A protein surface that is oily in one place and charged in the next poses a chemical problem: a binder must bury greasy side chains without stranding polar groups beside them. The target here, a Nudix hydrolase domain-containing protein from the Bacteroidota/Chlorobiota group, presents such a site. The binder is a nanobody, a single antibody domain that reaches its target through loops. Every structure and outcome below was computed, not measured: the effects are plausible predictions that no experiment has checked.

Target sequence: MLSNDSIQHGYPRQTIHAAGGVVTYGQGSKQRLLIMFRRGVWDLPKGKVDPGETWAEAAIREVVEETGIAPPVICESIGLTQHQYHLDGQAIDKTTHWYWMEASLEELGQPQTEEGITELQWVSLREAHSLVGFDNLRLVLDAFGQKKWGDELITP
Starting nanobody sequence: QVQLQESGGGLVMTGGSLRLSCAVSGRTSGLKGAAWFRQAPGKEREFVSGMRFDDGKTYSADSVKDRFTISRDKTKNTVYLQMNSLKPEDTAVYYCAATQMGLERYLSNERFYHYWGQGTQVTVSS

Modelled complex:
Amino acid sequence: MLSNDSIQHGYPRQTIHAAGGVVTYGQGSKQRLLIMFRRGVWDLPKGKVDPGETWAEAAIREVVEETGIAPPVICESIGLTQHQYHLDGQAIDKTTHWYWMEASLEELGQPQTEEGITELQWVSLREAHSLVGFDNLRLVLDAFGQKKWGDELITP
Amino acid sequence: QVQLQESGGGLVMTGGSLRLSCAVSGRTSGLKGAAWFRQAPGKEREFVSGMRFDDGKTYSADSVKDRFTISRDKTKNTVYLQMNSLKPEDTAVYYCAATQMGLERYLSNERFYHYWGQGTQVTVSS
Repeated sequence: MLSNDSIQHGYPRQTIHAAGGVVTYGQGSKQRLLIMFRRGVWDLPKGKVDPGETWAEAAIREVVEETGIAPPVICESIGLTQHQYHLDGQAIDKTTHWYWMEASLEELGQPQTEEGITELQWVSLREAHSLVGFDNLRLVLDAFGQKKWGDELITP
Repeated sequence: QVQLQESGGGLVMTGGSLRLSCAVSGRTSGLKGAAWFRQAPGKEREFVSGMRFDDGKTYSADSVKDRFTISRDKTKNTVYLQMNSLKPEDTAVYYCAATQMGLERYLSNERFYHYWGQGTQVTVSS
């Protein structure tokens, strides 16, 4: 006889999808990447995917919203990163879909201050790699610099 | 890149018709939609009519939806705007634009358009 006292409600792990990218202007040694200062750390533009969007559409939208620049053009998929965290006792699996995108201009932009973004900079790949505040962003930048395009988890 | 070139503008009397054309060339494979916008003197640019390429669905501003029709000829890579029953308030520079964004809310929002033509003048006289 099975005891009903042992039955518990499971909280399924939530999966959240985000998208963003390495936004470039220029070529060769003059190529610059857009980074943003968000809540005390340098970050790449990215955010949660909205209902009905493809990953690529979300990446474009988040760049426009967070930085105020004209919509960048998708060039290649770089891959994805994953991390886990807890919010209000619920396990969250976050998958971020990363794209290389080209901007039409090296704009100053308008940082989305209501989201804690206070500064935008166009920097070299070397500078971006040194400035970003998270190891998984350095993996994204490595994959971009090595032109390792794909739709899979980015690994060292 | 993508290049857009409008043509077909001109002077027309109230009640008349015009057909605008937008030739699309270059690396077009990533495009998901196109639209026409217009800007009258002293006014902000506004959405006129847009099309989603994958299913051909169209969207038009309420002020023109019974008079203007957007269409596309895939073989010529050309987008059209058929304008009927023209009124003086339709006088504007008309711009063709193209985007990699496919959702309706993006098709009506100029902020999300990647490529723009130089515009063609439409003048509707009394």

Residues are numbered sequentially along each chain as shown, not by an antibody scheme. On the target, a helix carries Glu57, Ile60, Arg61, Val64 and Glu65. Beside it lie the loop residues Asp50 to Glu53, the prolines Pro71 and Pro72, and the strand residues Val73 and Ile74. The nanobody met this surface almost entirely with its third loop, CDR3. In the starting model, Met101 lay against Glu57 and Ile60, Tyr106 packed on and hydrogen-bonded to Glu53 and Arg61, and Phe112 covered Arg61 and Val64. The side chains of Gln100 and Arg111 hydrogen-bonded to the backbone of Ile74 and Val64, respectively.

The first mutant carried G102S, in CDR3. Gly102 had no side chain to offer, but its backbone hydrogen-bonded to the target's Glu57. The mutant ranked higher than the starting design and became the parent. Ser102 kept the backbone bond and added a second hydrogen bond to Glu57 through its side chain. A small polar group probably suits this spot beside an acid.

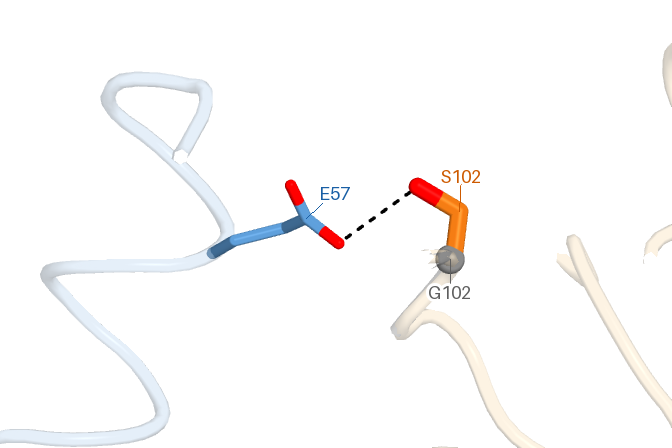
Close-up of G102S with the target's Glu57; the old side chain is gray, the new one orange and the target's residues blue. Dashes in these pictures mark polar contacts in a single prediction; the discussion ignores those that don't recur across predictions.

The next mutant, M101Y/S102T/Y115K, changed three CDR3 residues. In the parent, Met101 packed on Glu57 and Ile60, Ser102 held Glu57 by its two hydrogen bonds, and Tyr115 packed on Val73. The calculation strongly disfavored the mutant, and the parent stayed. The model no longer settled on a confident placement, so there were no new contacts to read. One possible contributor was the charge of Lys115 beside oily Val73, but the three mutations cannot be separated.

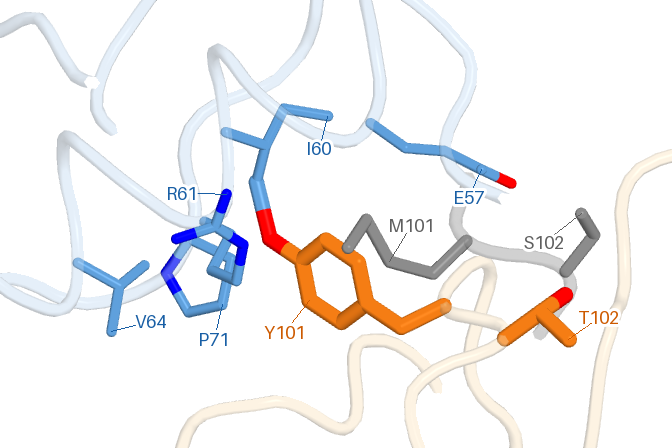
Close-up of M101Y and S102T with the target's Glu57, Ile60, Arg61, Val64 and Pro71.

R105S shortened a charged CDR3 side chain. Arg105 had formed salt bridges with Asp50 and Glu53 in the starting model, but in the parent it only grazed Asp50, Pro51 and Glu53. The mutant ranked lower, and Arg105 was retained. Ser105 made no lasting contact with the target. The likely loss was a positive charge near two acids, useful even at loose range.

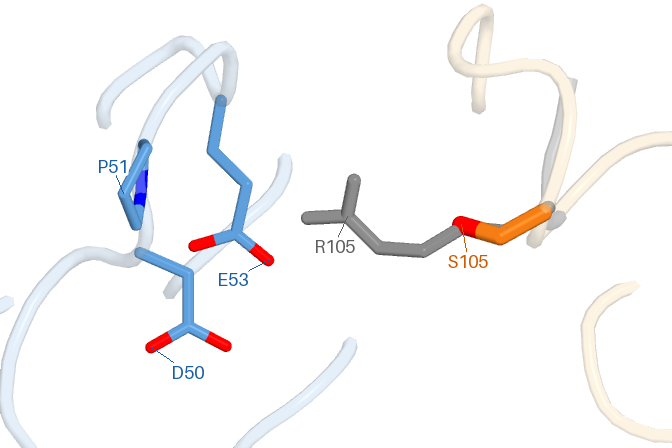
Close-up of R105S with the target's Asp50, Pro51 and Glu53.

H114F tested an aromatic ring without polar atoms. His114 packed on Ile60, Pro71 and Val73, and its side chain hydrogen-bonded to the backbone of Pro72. The modelled interaction became much weaker, so the parent was unchanged. Phe114 still packed on Pro71 and Val73 but lost Ile60 and the hydrogen bond. Elsewhere, Arg105 regained a salt bridge with Asp50, though it also came close to the like-charged Arg61. Phenylalanine's side chain cannot hydrogen-bond, which probably left a polar need at Pro72 unmet.

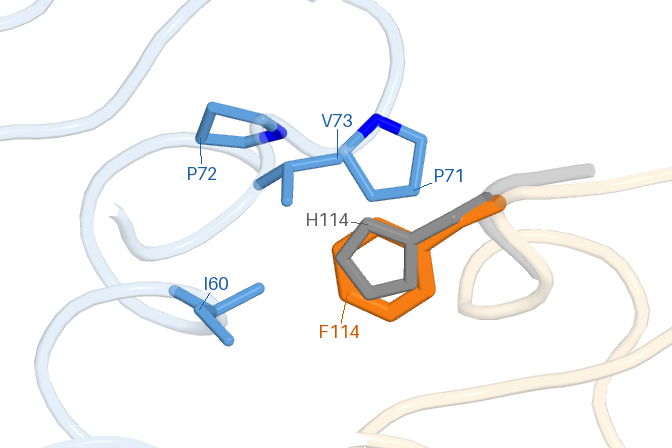
Close-up of H114F with the target's Ile60, Pro71, Pro72 and Val73.

S102D/F112L/Y113S came next. Ser102 hydrogen-bonded to Glu57, Phe112 packed on Arg61 and Val64, and Tyr113 lightly brushed Pro71. This mutant ranked far lower than the parent and was set aside. No confident placement emerged. Asp102 would have put a negative charge near that of Glu57, a plausible source of repulsion, but the loss of the ring at 112 or the change at 113 could also have contributed.

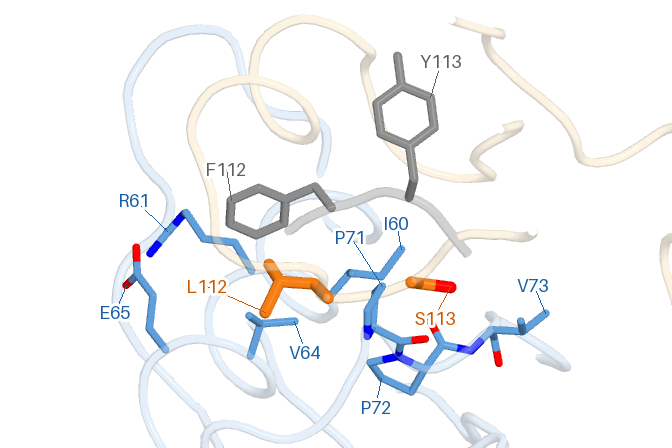
Close-up of F112L and Y113S, laid onto the earlier design's pose, with the target's Ile60, Arg61, Val64, Glu65, Pro71, Pro72 and Val73.

H114Q returned to position 114, where the parent's His114 touched Ile60, Pro71 and Val73 and bonded to the backbone of Pro72. The calculation favored this mutant, which became the new parent, carrying G102S and H114Q. Gln114 gave up Ile60, as Phe114 had, but kept Pro71, Val73 and the hydrogen bond. Gln100 also gained packing on Ile74. Comparing the two mutants suggests that the hydrogen bond mattered more here than the contact with Ile60.

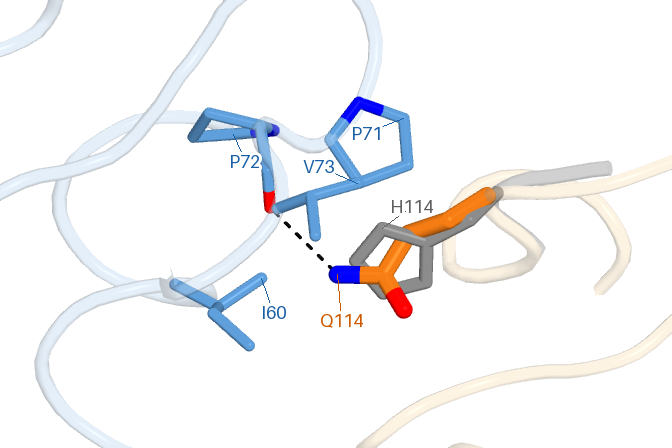
Close-up of H114Q with the target's Ile60, Pro71, Pro72 and Val73.

S102H/Y106F/F112Y altered three contact residues. Ser102 bonded to Glu57, Tyr106 packed on and hydrogen-bonded to Glu53 and Arg61, and Phe112 packed on Arg61 and Val64. The predicted interaction weakened greatly, and the parent held its place. The model again found no placement it could trust. Phe106 lacks the hydroxyl of tyrosine, so lost hydrogen bonding may have contributed, but the bulkier His102 was changed at the same time.

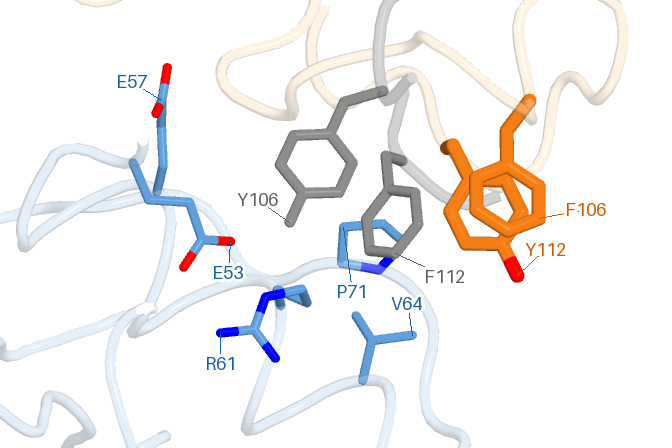
Close-up of Y106F and F112Y with the target's Glu53, Glu57, Arg61, Val64 and Pro71.

F53W/F112Y/Y113I combined one mutation in CDR2, the second loop, with two in CDR3. Phe53 had no steady contact with the target, Phe112 packed on Arg61 and Val64, and Tyr113 barely met Pro71. The mutant ranked higher, and all three mutations joined G102S and H114Q in the parent. Yet the contacts hardly moved: Trp53 still touched nothing steadily, Tyr112 covered the same two residues, Ile113 still only brushed Pro71, and Leu103 lost its packing on Gly52. The contacts do not explain the gain, nor can it be assigned to any one mutation.

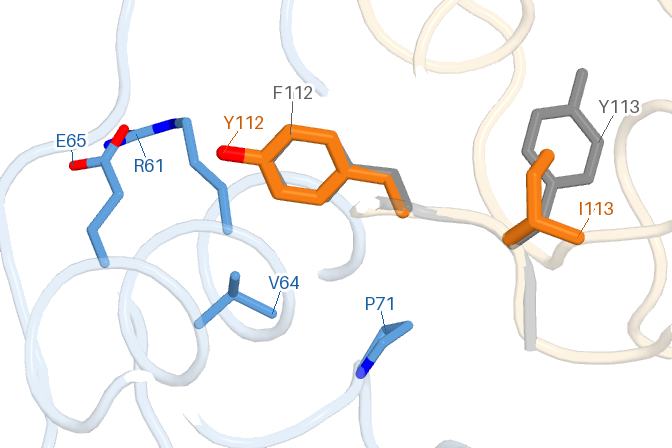
Close-up of F112Y and Y113I with the target's Arg61, Val64, Glu65 and Pro71.

M101N replaced a flexible, oily side chain with a shorter, polar one. Met101 packed on Glu57 and Ile60. The calculation disfavored the mutant by a wide margin, leaving Met101 in the parent. Asn101 touched the same two residues, but the side-chain hydrogen bond from Ser102 to Glu57 and the backbone bond from Leu103 to Glu57 both disappeared. Asparagine's polarity was probably a poor match for Ile60.

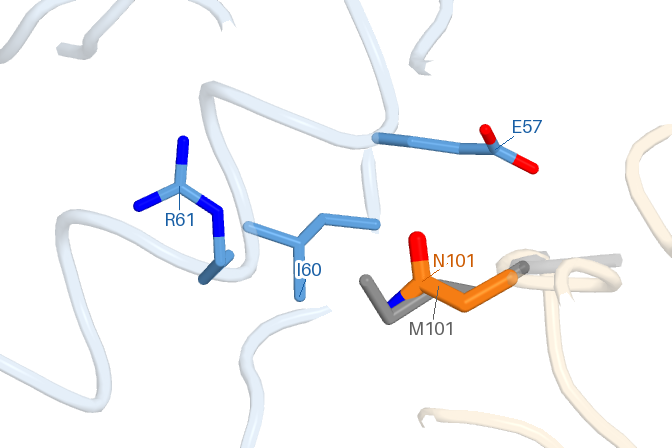
Close-up of M101N with the target's Glu57, Ile60 and Arg61.

M101F kept position 101 oily but made it aromatic. The parent's Met101 again sat on Glu57 and Ile60. The mutant ranked far lower, and the parent was kept. The nanobody took up a different pose, with Phe101 packed on Arg61, Val64 and Pro71. The bulky, rigid ring probably did not fit where the slimmer methionine had been.

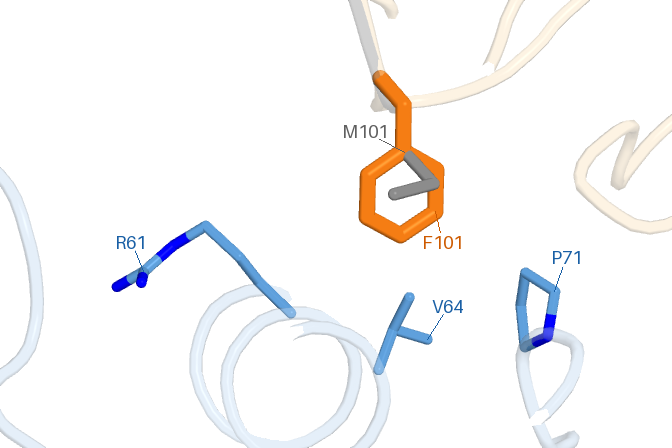
Close-up of M101F, with the old binder laid onto the new pose, and the target's Arg61, Val64 and Pro71.

M101R put a long, positively charged side chain in place of Met101, whose partners were Glu57 and Ile60. On paper, the charge might have paired with Glu57. The modelled interaction was much weaker, however, and the parent did not change. No confident placement was found. A likely reason is that a charge sits poorly against oily Ile60, whatever it might gain from the neighboring acid.

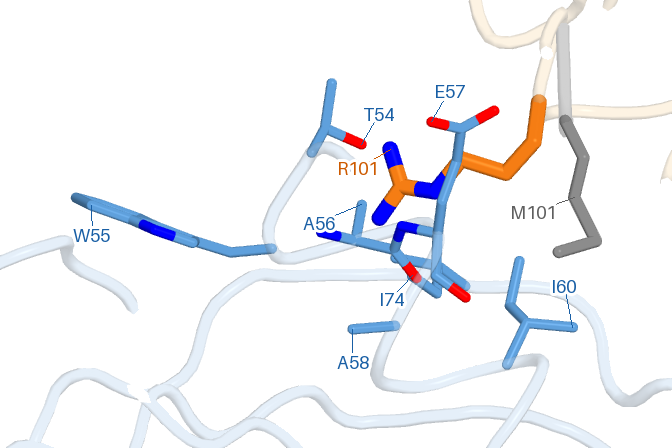
Close-up of M101R, laid onto the earlier design's pose, with the target's Thr54, Trp55, Ala56, Glu57, Ala58, Ile60 and Ile74.

S102N/I113W/Y115S changed three more CDR3 residues. Ser102 made backbone and side-chain hydrogen bonds to Glu57, Ile113 skimmed Pro71, and Tyr115 packed on Val73. This mutant fell far below the parent, which stood. Asn102 kept only the backbone bond, while Trp113 and Ser115 had no steady contact. Leu103 lost its packing on Glu53 and its backbone bond to Glu57, and Tyr106 came off Glu53. New contacts, from Gln1 to the target's Glu102, Arg27 to Cys75 and Arg105 to the backbone of Gly52, did not compensate. Small Ser115 probably could not cover Val73, though its share of the loss is unknown.

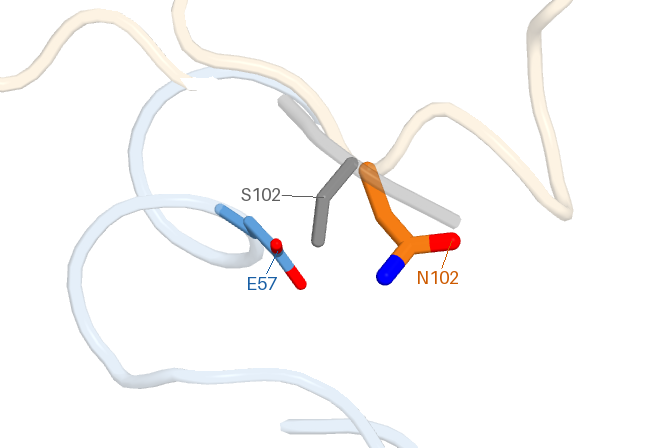
Close-up of S102N with the target's Glu57.

R111V/Q114N/Y115L followed. The side chain of Arg111 packed on Val64 and hydrogen-bonded to its backbone, Gln114 packed on Pro71 and Val73 and bonded to the backbone of Pro72, and Tyr115 packed on Val73. The calculation heavily disfavored the mutant, so none of its mutations was adopted. The model gave no reliable placement. Val111 cannot hydrogen-bond through its side chain, which may have cost the hold on Val64, but the three effects remain entangled.

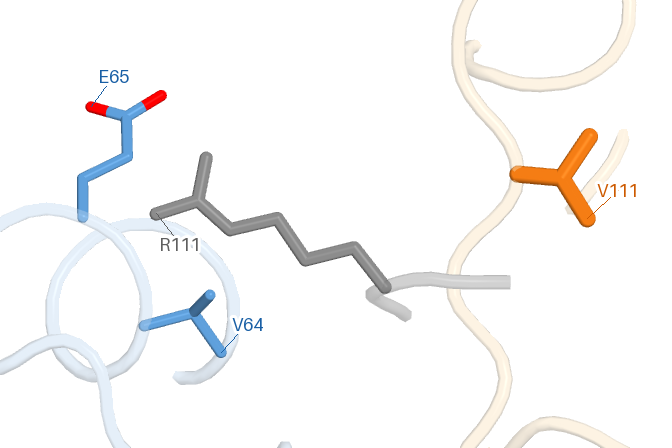
Close-up of R111V, laid onto the earlier design's pose, with the target's Val64 and Glu65.

L103P changed a residue that packed on Glu53 and Glu57 and made a backbone hydrogen bond to Glu57. The mutant ranked far lower, and Leu103 stayed. Pro103 had no steady contact with the target, and Tyr106 lost its packing on Glu53 and both its packing on and hydrogen bond to Arg61. Proline is smaller and stiffer than leucine, which may have disturbed the loop beyond the mutated position.

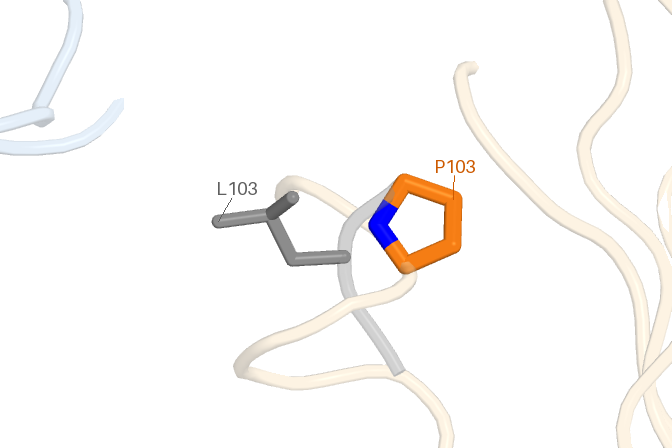
Close-up of L103P, with the old binder laid onto the new pose; no target residue lies close enough to be drawn.

M101H offered a ring with polar atoms in place of Met101, which packed on Glu57 and Ile60. The predicted interaction was again much weaker, and the parent remained. His101 touched the same two residues, and Leu103 even regained Gly52, so the contacts do not account for the drop. Histidine's polarity beside Ile60 is a possible cause.

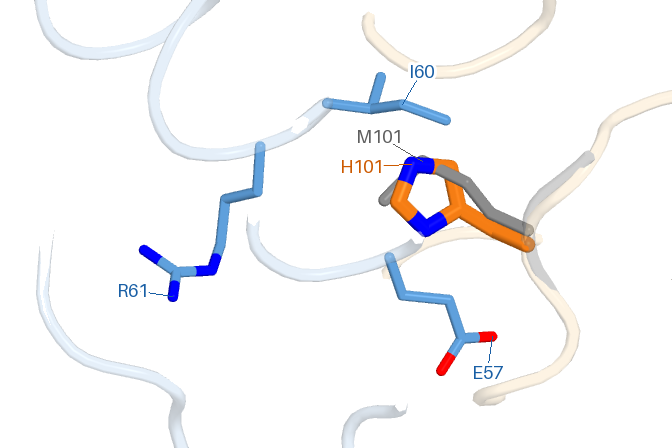
Close-up of M101H with the target's Glu57, Ile60 and Arg61.

The best design overall was therefore the parent carrying F53W, G102S, F112Y, Y113I and H114Q. It ranked far higher than the starting nanobody, with a confidently predicted interface.

Final nanobody sequence: QVQLQESGGGLVMTGGSLRLSCAVSGRTSGLKGAAWFRQAPGKEREFVSGMRWDDGKTYSADSVKDRFTISRDKTKNTVYLQMNSLKPEDTAVYYCAATQMSLERYLSNERYIQYWGQGTQVTVSS

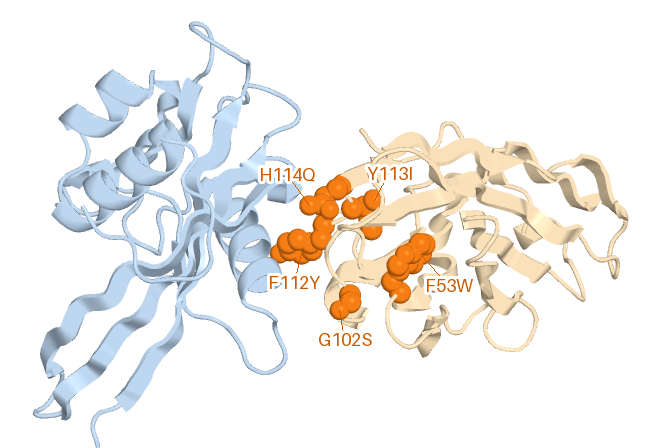
The whole final complex, with the target pale blue, the binder pale orange and the side chains that differ from the start as orange spheres.

The predictions favor a binder that meets this target with a CDR3 matched closely to each patch. Position 101 wants methionine, slim and oily, against Glu57 and Ile60: asparagine, phenylalanine, arginine and histidine each failed there alone, and two of them kept the same contacts, so touching the right residues was not enough. Position 102 favors serine, small and able to hydrogen-bond to Glu57; threonine, aspartate, histidine and asparagine appeared only in losing combinations, so the case against each is weaker. Leucine at 103 should be kept and proline avoided. Arginine at 105 seems to help near Asp50 and Glu53, even with loose contact. At 114, the side chain should both pack on Pro71 and Val73 and hydrogen-bond to the backbone of Pro72, which glutamine did best and phenylalanine could not do.

Other positions carry contacts but were tested only in company. Tyr106 on Glu53 and Arg61, Arg111 on Val64 and Tyr115 on Val73 are best left alone, since every mutant that changed them ranked far lower. An aromatic residue at 112 suits Arg61 and Val64, but whether tyrosine improves on phenylalanine is unresolved, as are the separate contributions of Trp53 and Ile113.